# Minibinder design against a bacterial YdhG-like domain-containing protein

Target sequence: MTTADQPADWRHEILARMREIILSADPEVVEEVKWRKPSNPAGVPTWTCEGIVCTGETYRDKVKLTFAHGAALDDPEGLFNASLEGKTRRAIDLREGDRPDPLALTALVRAAIARNRAKAAG

Starting binder sequence: RLMEKVREAERALKNPESSFRAIADALDRVVDQMIDEGYNEKAIEDVTDALYRSSSPEFDQAEFLRQLEKLKKLMQ

Computed backbone of the complex, before any changes:
């Protein structure tokens, strides 16, 4: 039995749905938990594919998907709605009832993977 | 000033009560300032990737502090 603190059902459900979309974007995507601390023993889910793709943080009132290199990605459907002032990262804040378009999120994840692969090839 | 952002990141890393978000935000501000001051892509990527480089699931603040010390030497 992990975690001493259970998130609200809707945050868990959103994160599980996002995880499913992220993992399905490419068979080489890997999920790892990172940054465990005594104050957050569950840590933070992190998805990588030849480099960082995104992380999924749970807050009291939202789930935040953060793309470390999001400013470099095309986002034609306008999914990024947070961290917009940063020069490198962007985020998607998801609240109860939010259902981002699975196809748009898949495309965004694939764009992040393509960037990672281009950097590795150069 | 890049040094101010580095010191903010060090304070967040050394504070045992800092959340991951507080630490990540402080490091992102370092990265943003490096871009503004024209640091090369390799130096920027080294700092950006420090958050994700560990294979251990446990948070290791010492590794992050070592990366910031390397950056300080580049600033001299």
């Amino acid at each position: 039995m992990t975690t001493a603190d259970q998130p609200a059902d809707w945050r868990h459900e959103i994160l599980a749905r996002m995880r499913e979309i992220i993992l399905s974007a490419d068979p080489e995507v890997v999920e790892e938990v990172k940054w465990r601390k005594p104050s957050n023993p569950a840590g933070v889910p992190t998805w990588t594919c030849e480099g960082i793709v995104c992380t999924g943080e749970t807050y009291r009132d939202k789930v935040k998907l953060t793309f470390a290199h999001g400013a470099a990605l095309d986002d034609p459907e306008g999914l990024f709605n947070a961290s917009l002032e940063g020069k490198t990262r962007r985020a998607i804040d998801l609240r109860e009832g939010d259902r981002p378009d699975p196809l748009a999120l898949t495309a965004l994840v694939r764009a992040a993977i393509a960037r990672n692969r281009a950097k590795a090839a150069g | 000033r890049l040094m101010e952002k580095v010191r903010e990141a060090e304070r967040a890393l050394k504070n045992p009560e800092s959340s991951f978000r507080a630490i990540a935000d402080a490091l992102d501000r370092v990265v943003d300032q490096m871009i503004d001051e024209g640091y090369n892509e390799k130096a920027i990527e080294d700092v950006t990737d420090a958050l994700y480089r560990s294979s251990s699931p446990e948070f290791d603040q010492a590794e992050f502090l070592r990366q910031l010390e390397k950056l300080k030497k580049l600033m001299q």

All structures here are predicted, and every effect on binding is computed from the modelled interface rather than measured.

## Helix 2 and the aromatic contacts

The first candidate, F20H in the binder's helix 2, scores far below the starting design. F20 lies against target W35, V44 and E57, whereas the histidine variant cannot be placed on the target with confidence. A smaller, more polar ring is probably a poor partner for the tryptophan and valine. The starting design remains the incumbent, the best so far, on which the next candidate is built.

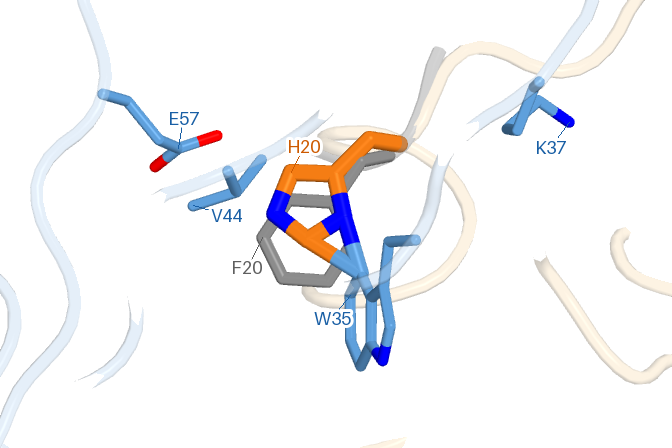
Binder F20H is shown with the old side chain in gray, the new one in orange, and target W35, K37, V44 and E57 in blue. Each close-up shows one of several predicted models, with close polar atoms joined by dashes; the text follows the consensus of the predictions, so the two can differ.

Further along helix 2, I35W leaves computed binding about the same. Both isoleucine and tryptophan rest against target K87. A lysine offers only a narrow strip of hydrocarbon, which isoleucine may already cover adequately, and I35 stays.

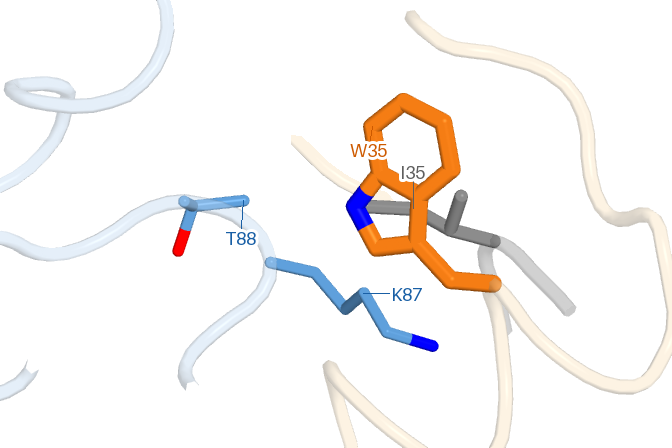
Binder I35W is shown beside target K87 and T88.

V31H, in the same helix, is predicted to diminish binding. V31 only grazes target T88, yet with histidine the model finds no reliable arrangement of the complex. So slight a contact does not explain the result, though a bulkier polar ring might disturb how the helix sits. The substitution is dropped.

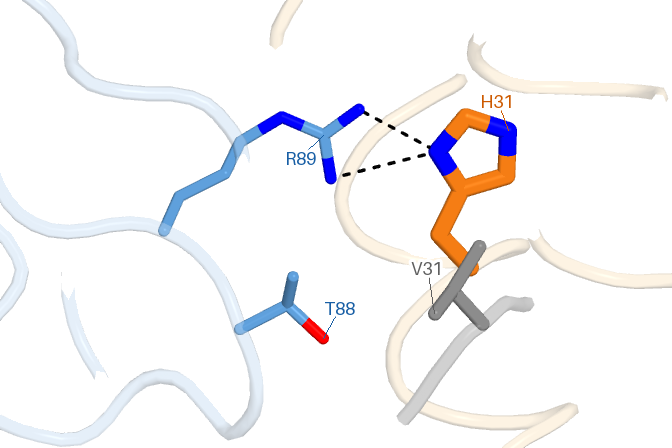
Binder V31H appears with target T88 and R89.

The next candidate combines D25W in helix 2 with L51W and Y52V in helix 3, and is expected to be a much weaker binder. In the incumbent, D25 just reaches target R89, while L51 lies against target W35 and hydrogen-bonds to it through the backbone. Y52 spreads across target W35, I52, T55 and A68. The variant has no dependable placement and is set aside. Valine could hardly cover the tyrosine's patch, but crowding by either new tryptophan is also plausible.

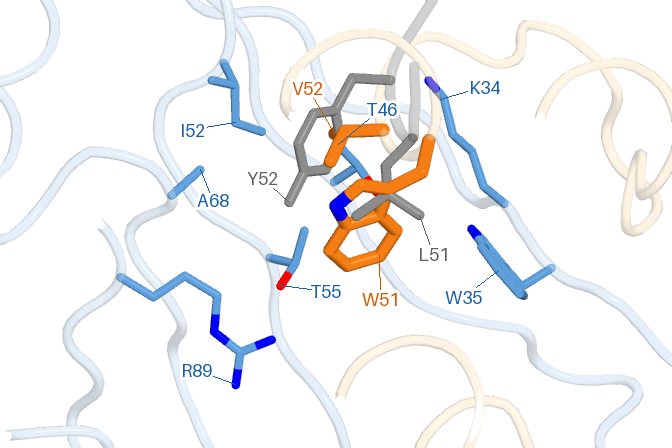
Binder Y52V and L51W are drawn with target residues including K34, W35, I52, T55 and A68.

## The loop after helix 3 and the target's basic residues

With R53N in helix 3 and S56G and P57S in the following loop, computed binding goes up sharply. Binder position 53 has no consistent target contact before or after, and G56 gains only a light touch on target K34. S57 keeps the proline's backbone-to-backbone hydrogen bonds with target W35 and R36.

The larger changes lie elsewhere. Target K119 trades its salt bridge with binder E41 for bridges with E45, D46 and D49, while binder F20 loses contact with target E57 and binder R21 loses its hydrogen bond to target T66. A more flexible loop may let helix 3 settle differently, and removing an arginine may suit this basic surface, but no substitution can be credited alone. All three are carried forward in the new incumbent.

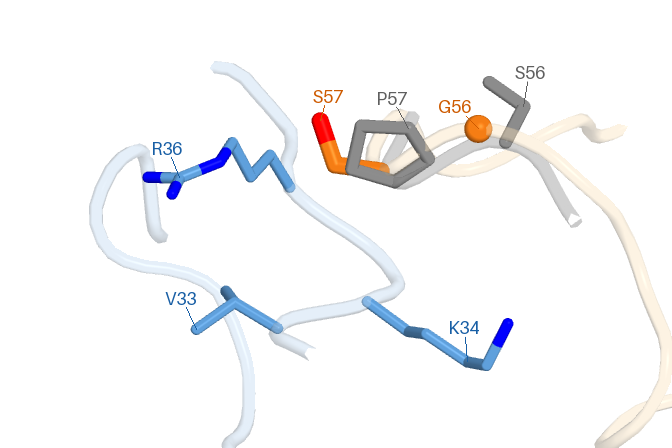
Binder P57S and S56G are shown near target V33, K34 and R36.

Together, D25Y, D32A and I35D in helix 2 are predicted to diminish binding severely. In the incumbent, D25 forms a salt bridge with target R89, D32 sits against target G86 and K87 and hydrogen-bonds to the latter's backbone, and I35 leans on the same lysine. The candidate cannot be docked convincingly and is discarded. It removes two interacting carboxylates and puts a charge at a nonpolar contact, and any of these changes could be responsible.

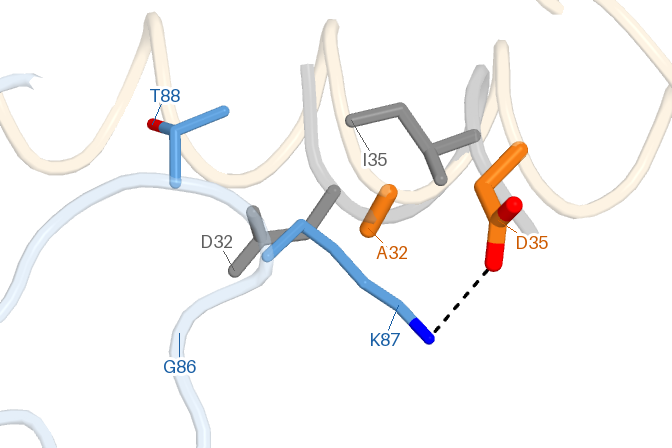
Binder I35D and D32A appear alongside target G86, K87 and T88.

E58Y, in the loop after helix 3, scores level with the incumbent. Either side chain lies along target R36. The glutamate makes no salt bridge there, which may be why its charge is dispensable. The incumbent keeps E58.

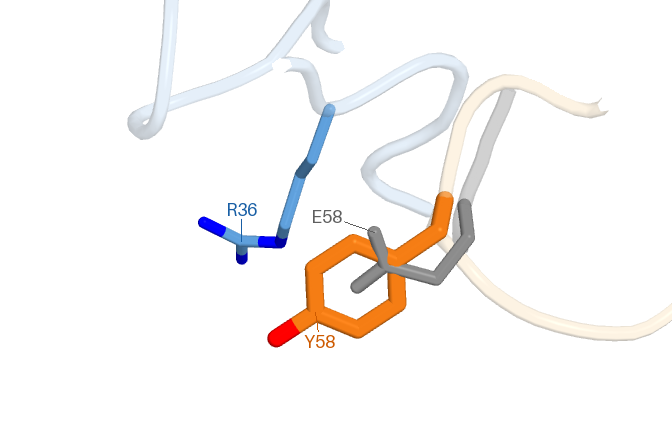
Binder E58Y is drawn next to target R36.

In the same loop, S54A makes no appreciable difference to predicted binding. The hydrogen bond to target K34 comes from the binder's backbone, so it survives the loss of the hydroxyl. New hydrogen bonds run from binder R21, D28 and the Y52 backbone to target T66, T88 and K34, respectively, but they bring no net gain, and S54 stays.

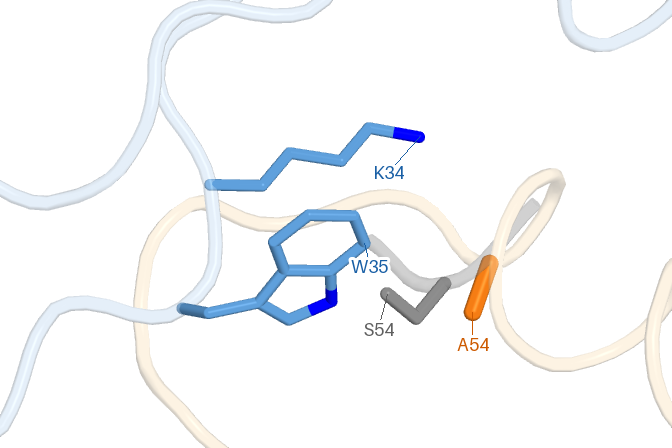
Binder S54A is shown with target K34 and W35.

## The loops and the rim of the interface

Computed binding holds steady with S18N, in the loop before helix 2. The S18 backbone hydrogen-bonds to target K37, and with asparagine it also reaches target S39. Binder Y52 adds a backbone bond to target K34 as well. Position 18 seems to work through its main chain, leaving the side chain little influence, and the substitution is not adopted.

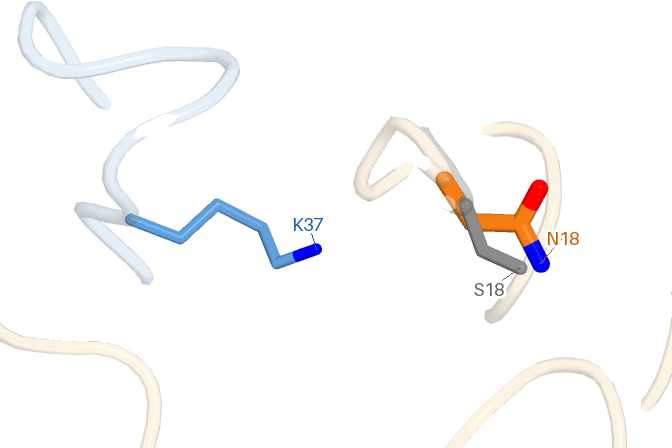
Binder S18N appears beside target K37.

Next door, S19A is expected to give a far weaker binder. S19 only brushes target S39, and alanine has no lasting target contact. Elsewhere, binder D32, E45 and D46 lose their respective contacts with target G86, H69 and K119, while binder F20, I23 and T48 gain contacts with target E57, W35 and H69. These shifts do not clearly account for so large a drop. A serine just before a helix often caps it by bonding to exposed backbone amides, so the hydroxyl may be stabilizing helix 2. S19 is retained.

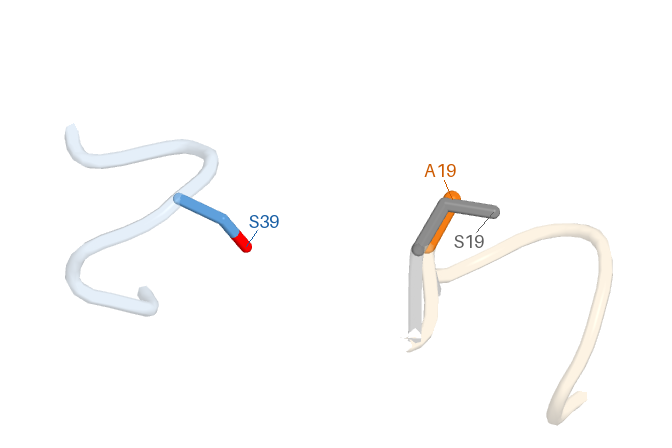
Binder S19A is drawn with target S39.

A candidate carrying S18Y and G56Y in the loops and D36Q in helix 2 scores about the same as the incumbent. The Y18 backbone bonds to target S39 as well as K37, and Y56 skims target V33, K34 and W35. Q36 gives up the salt bridge with target K87 for a faint contact. Among other shifts, target R36 gains a hydrogen bond from binder S57 and loses its contact with binder E58. Gains and losses may cancel, or these positions may simply be tolerant. None of the three is kept.

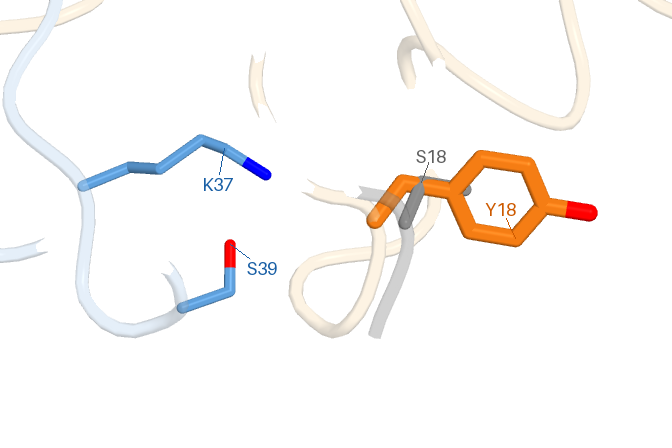
Binder S18Y is shown near target K37 and S39.

D36E, in helix 2, is predicted neither to boost nor to diminish binding. Glutamate preserves the salt bridge with target K87 and also lies against that lysine. The charge is unchanged and the extra reach apparently adds little, so D36 remains.

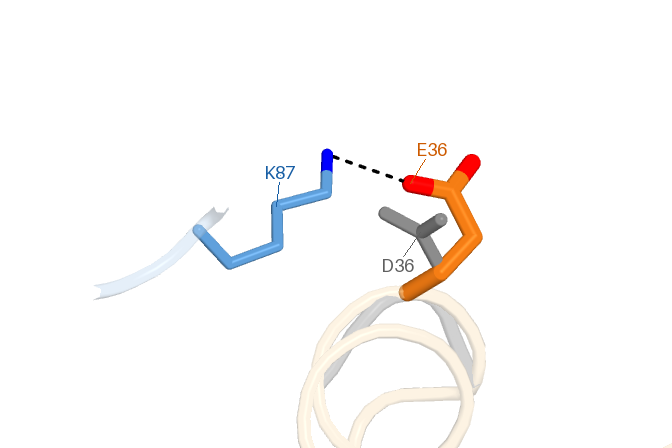
Binder D36E appears with target K87.

Computed binding goes down when S54E, S57N and F59H are made together in the loop after helix 3. E54 keeps the backbone bond to target K34. N57, however, loses the main-chain pairing with target W35 and R36 and merely grazes target V33. F59 rests on target W35 and K37 and pairs with the backbone of target R36, whereas H59 has only a slight contact with that tryptophan. The loop appears to pull away from its usual partners, despite a new bond from the binder's G56 backbone to target E32. The cause cannot be assigned to one substitution, and the incumbent stands.

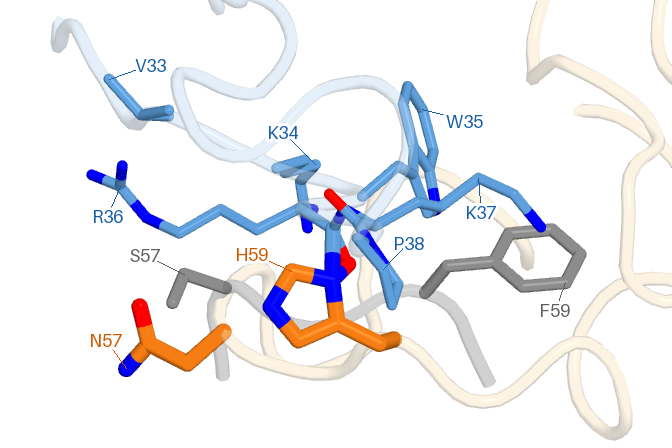
Binder F59H and S57N are drawn along target V33, K34, W35, R36, K37 and P38.

## The polar face of helix 2 and the W35 patch of the target

R21V, early in helix 2, scores on a par with the incumbent. R21 lies against target Y59 and hydrogen-bonds to it; valine keeps only the nonpolar contact, and binder Y52 gains a backbone bond to target K34. The arginine's hydrogen bond seems expendable in this setting, but valine offers no advantage and is not taken up.

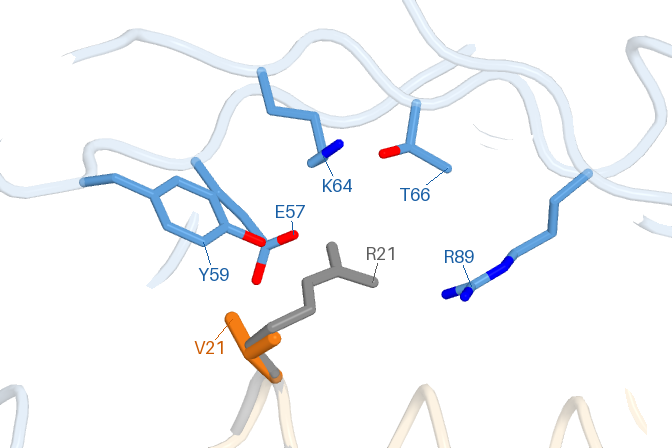
Binder R21V is shown among target E57, Y59, K64, T66 and R89.

One helical turn further on, A24M is predicted to boost binding. Methionine, like alanine, makes only glancing contact with target R89, so direct contact does not explain the gain. Binder D28 acquires a hydrogen bond to target T88, and the Y52 backbone one to target K34, but both also appear with S54A without benefit. The longer nonpolar side chain may subtly improve how helix 2 is seated. This candidate becomes the incumbent.

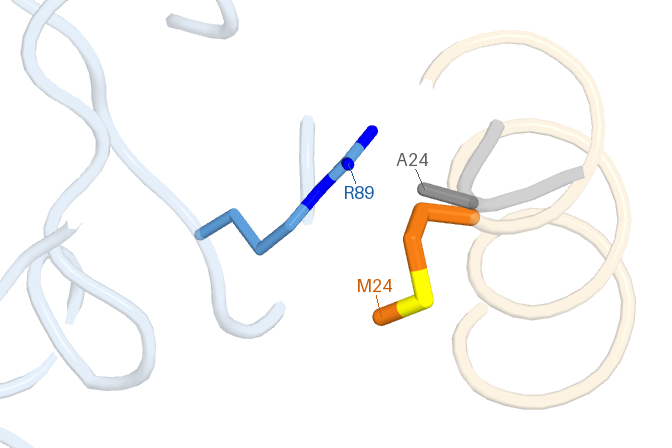
Binder A24M appears next to target R89.

With D32N, also in helix 2, computed binding is essentially unchanged. Asparagine keeps the contact with target K87 and the hydrogen bond to its backbone, though it no longer meets target G86. Binder Y52 and S54 pick up contacts with target T55 and W35, respectively. An amide can accept a backbone hydrogen bond much as a carboxylate does, which suggests that the charge is optional. D32 stays.

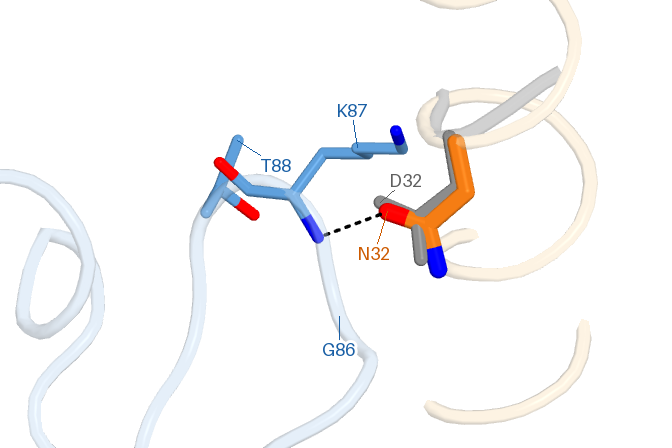
Binder D32N is drawn beside target G86, K87 and T88.

The loop substitution F59Y is expected to bind about as well as the incumbent. Tyrosine reproduces the phenylalanine's contacts with target W35 and K37 and its backbone pairing with target R36, and binder Y52 again reaches target T55. The shared ring probably does the work, with little help from the hydroxyl. The binder keeps F59.

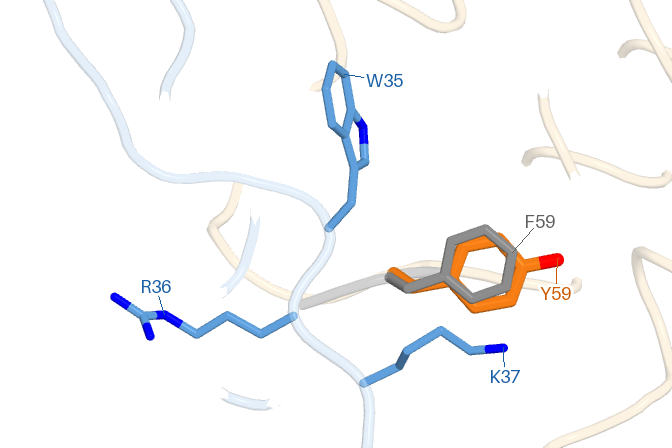
Binder F59Y is shown with target W35, R36 and K37.

Combining R21Y in helix 2, N53D in helix 3 and S57F in the loop gives a candidate that scores below the incumbent. In the current incumbent, R21 forms a salt bridge with target E57 and hydrogen bonds with target Y59 and T66, although it lies near the like charge of target R89. Tyrosine instead rests on target E57 and Y59 and bonds to the backbone of target T58. D53 still brushes target K34 but no longer G51 or I52. F57 keeps its main-chain bonds and adds contact with target R36. Losing the arginine's polar network is a plausible cost, but the substitutions are not tested separately, and none is carried forward.

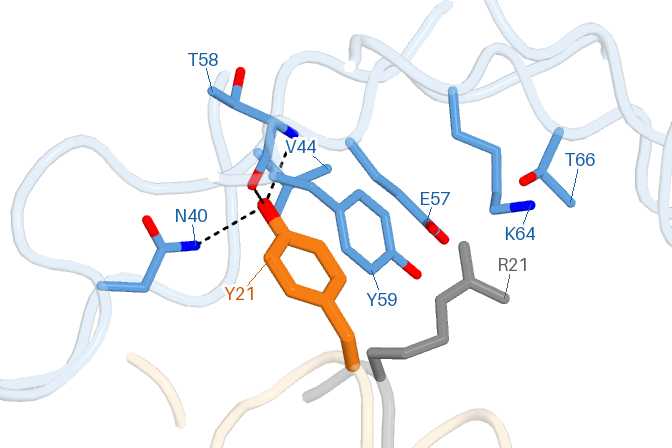
Binder R21Y appears with target residues including E57, T58, Y59 and T66.

## The whole interface

The best design overall carries A24M, R53N, S56G and P57S. It scores far above the starting design, and its interface is predicted with confidence.

Final binder sequence: RLMEKVREAERALKNPESSFRAIMDALDRVVDQMIDEGYNEKAIEDVTDALYNSSGSEFDQAEFLRQLEKLKKLMQ

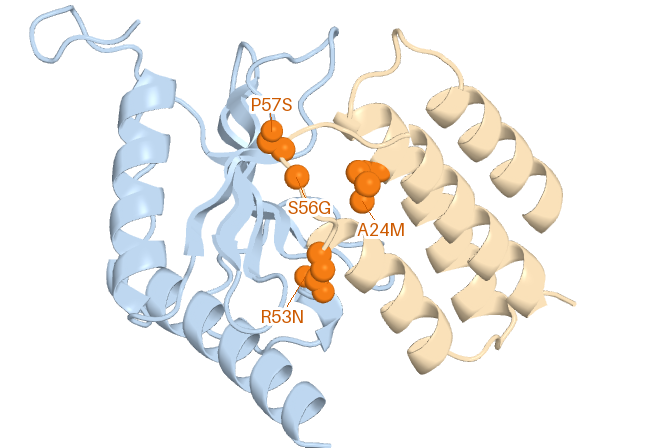
The final complex is shown with the target in pale blue, the binder in pale orange and the side chains that differ from the start as orange spheres.

The predictions favor a binder that surrounds target W35 with aromatic rings, here F20, Y52, F59 and, from helix 4, F64. Tyrosine serves equally well at binder position 59. Beside this cluster, the backbones of binder residues 16, 18, 52, 54, 57 and 59 hydrogen-bond to the target stretch from K34 to S39. Side chains at binder positions 18, 54, 56 and 58 tolerate some variation, and N53, G56 and S57 are favored as a set over the original residues.

Acidic side chains suit the target's basic surface: binder D25 and D28 meet target R89, binder D36 meets target K87, and binder E45, D46 and D49 gather at target K119. On helix 2, the models prefer methionine to alanine at 24 and accept aspartate or asparagine at 32 and isoleucine or tryptophan at 35.

The predictions argue against histidine at binder positions 20 and 31, and against alanine at 19, even though S19 has little contact with the target. With less certainty, because the substitutions come in groups, they also disfavor shrinking binder Y52, stripping the polar contacts from helix 2 and breaking the loop's backbone pairing with target W35 and R36.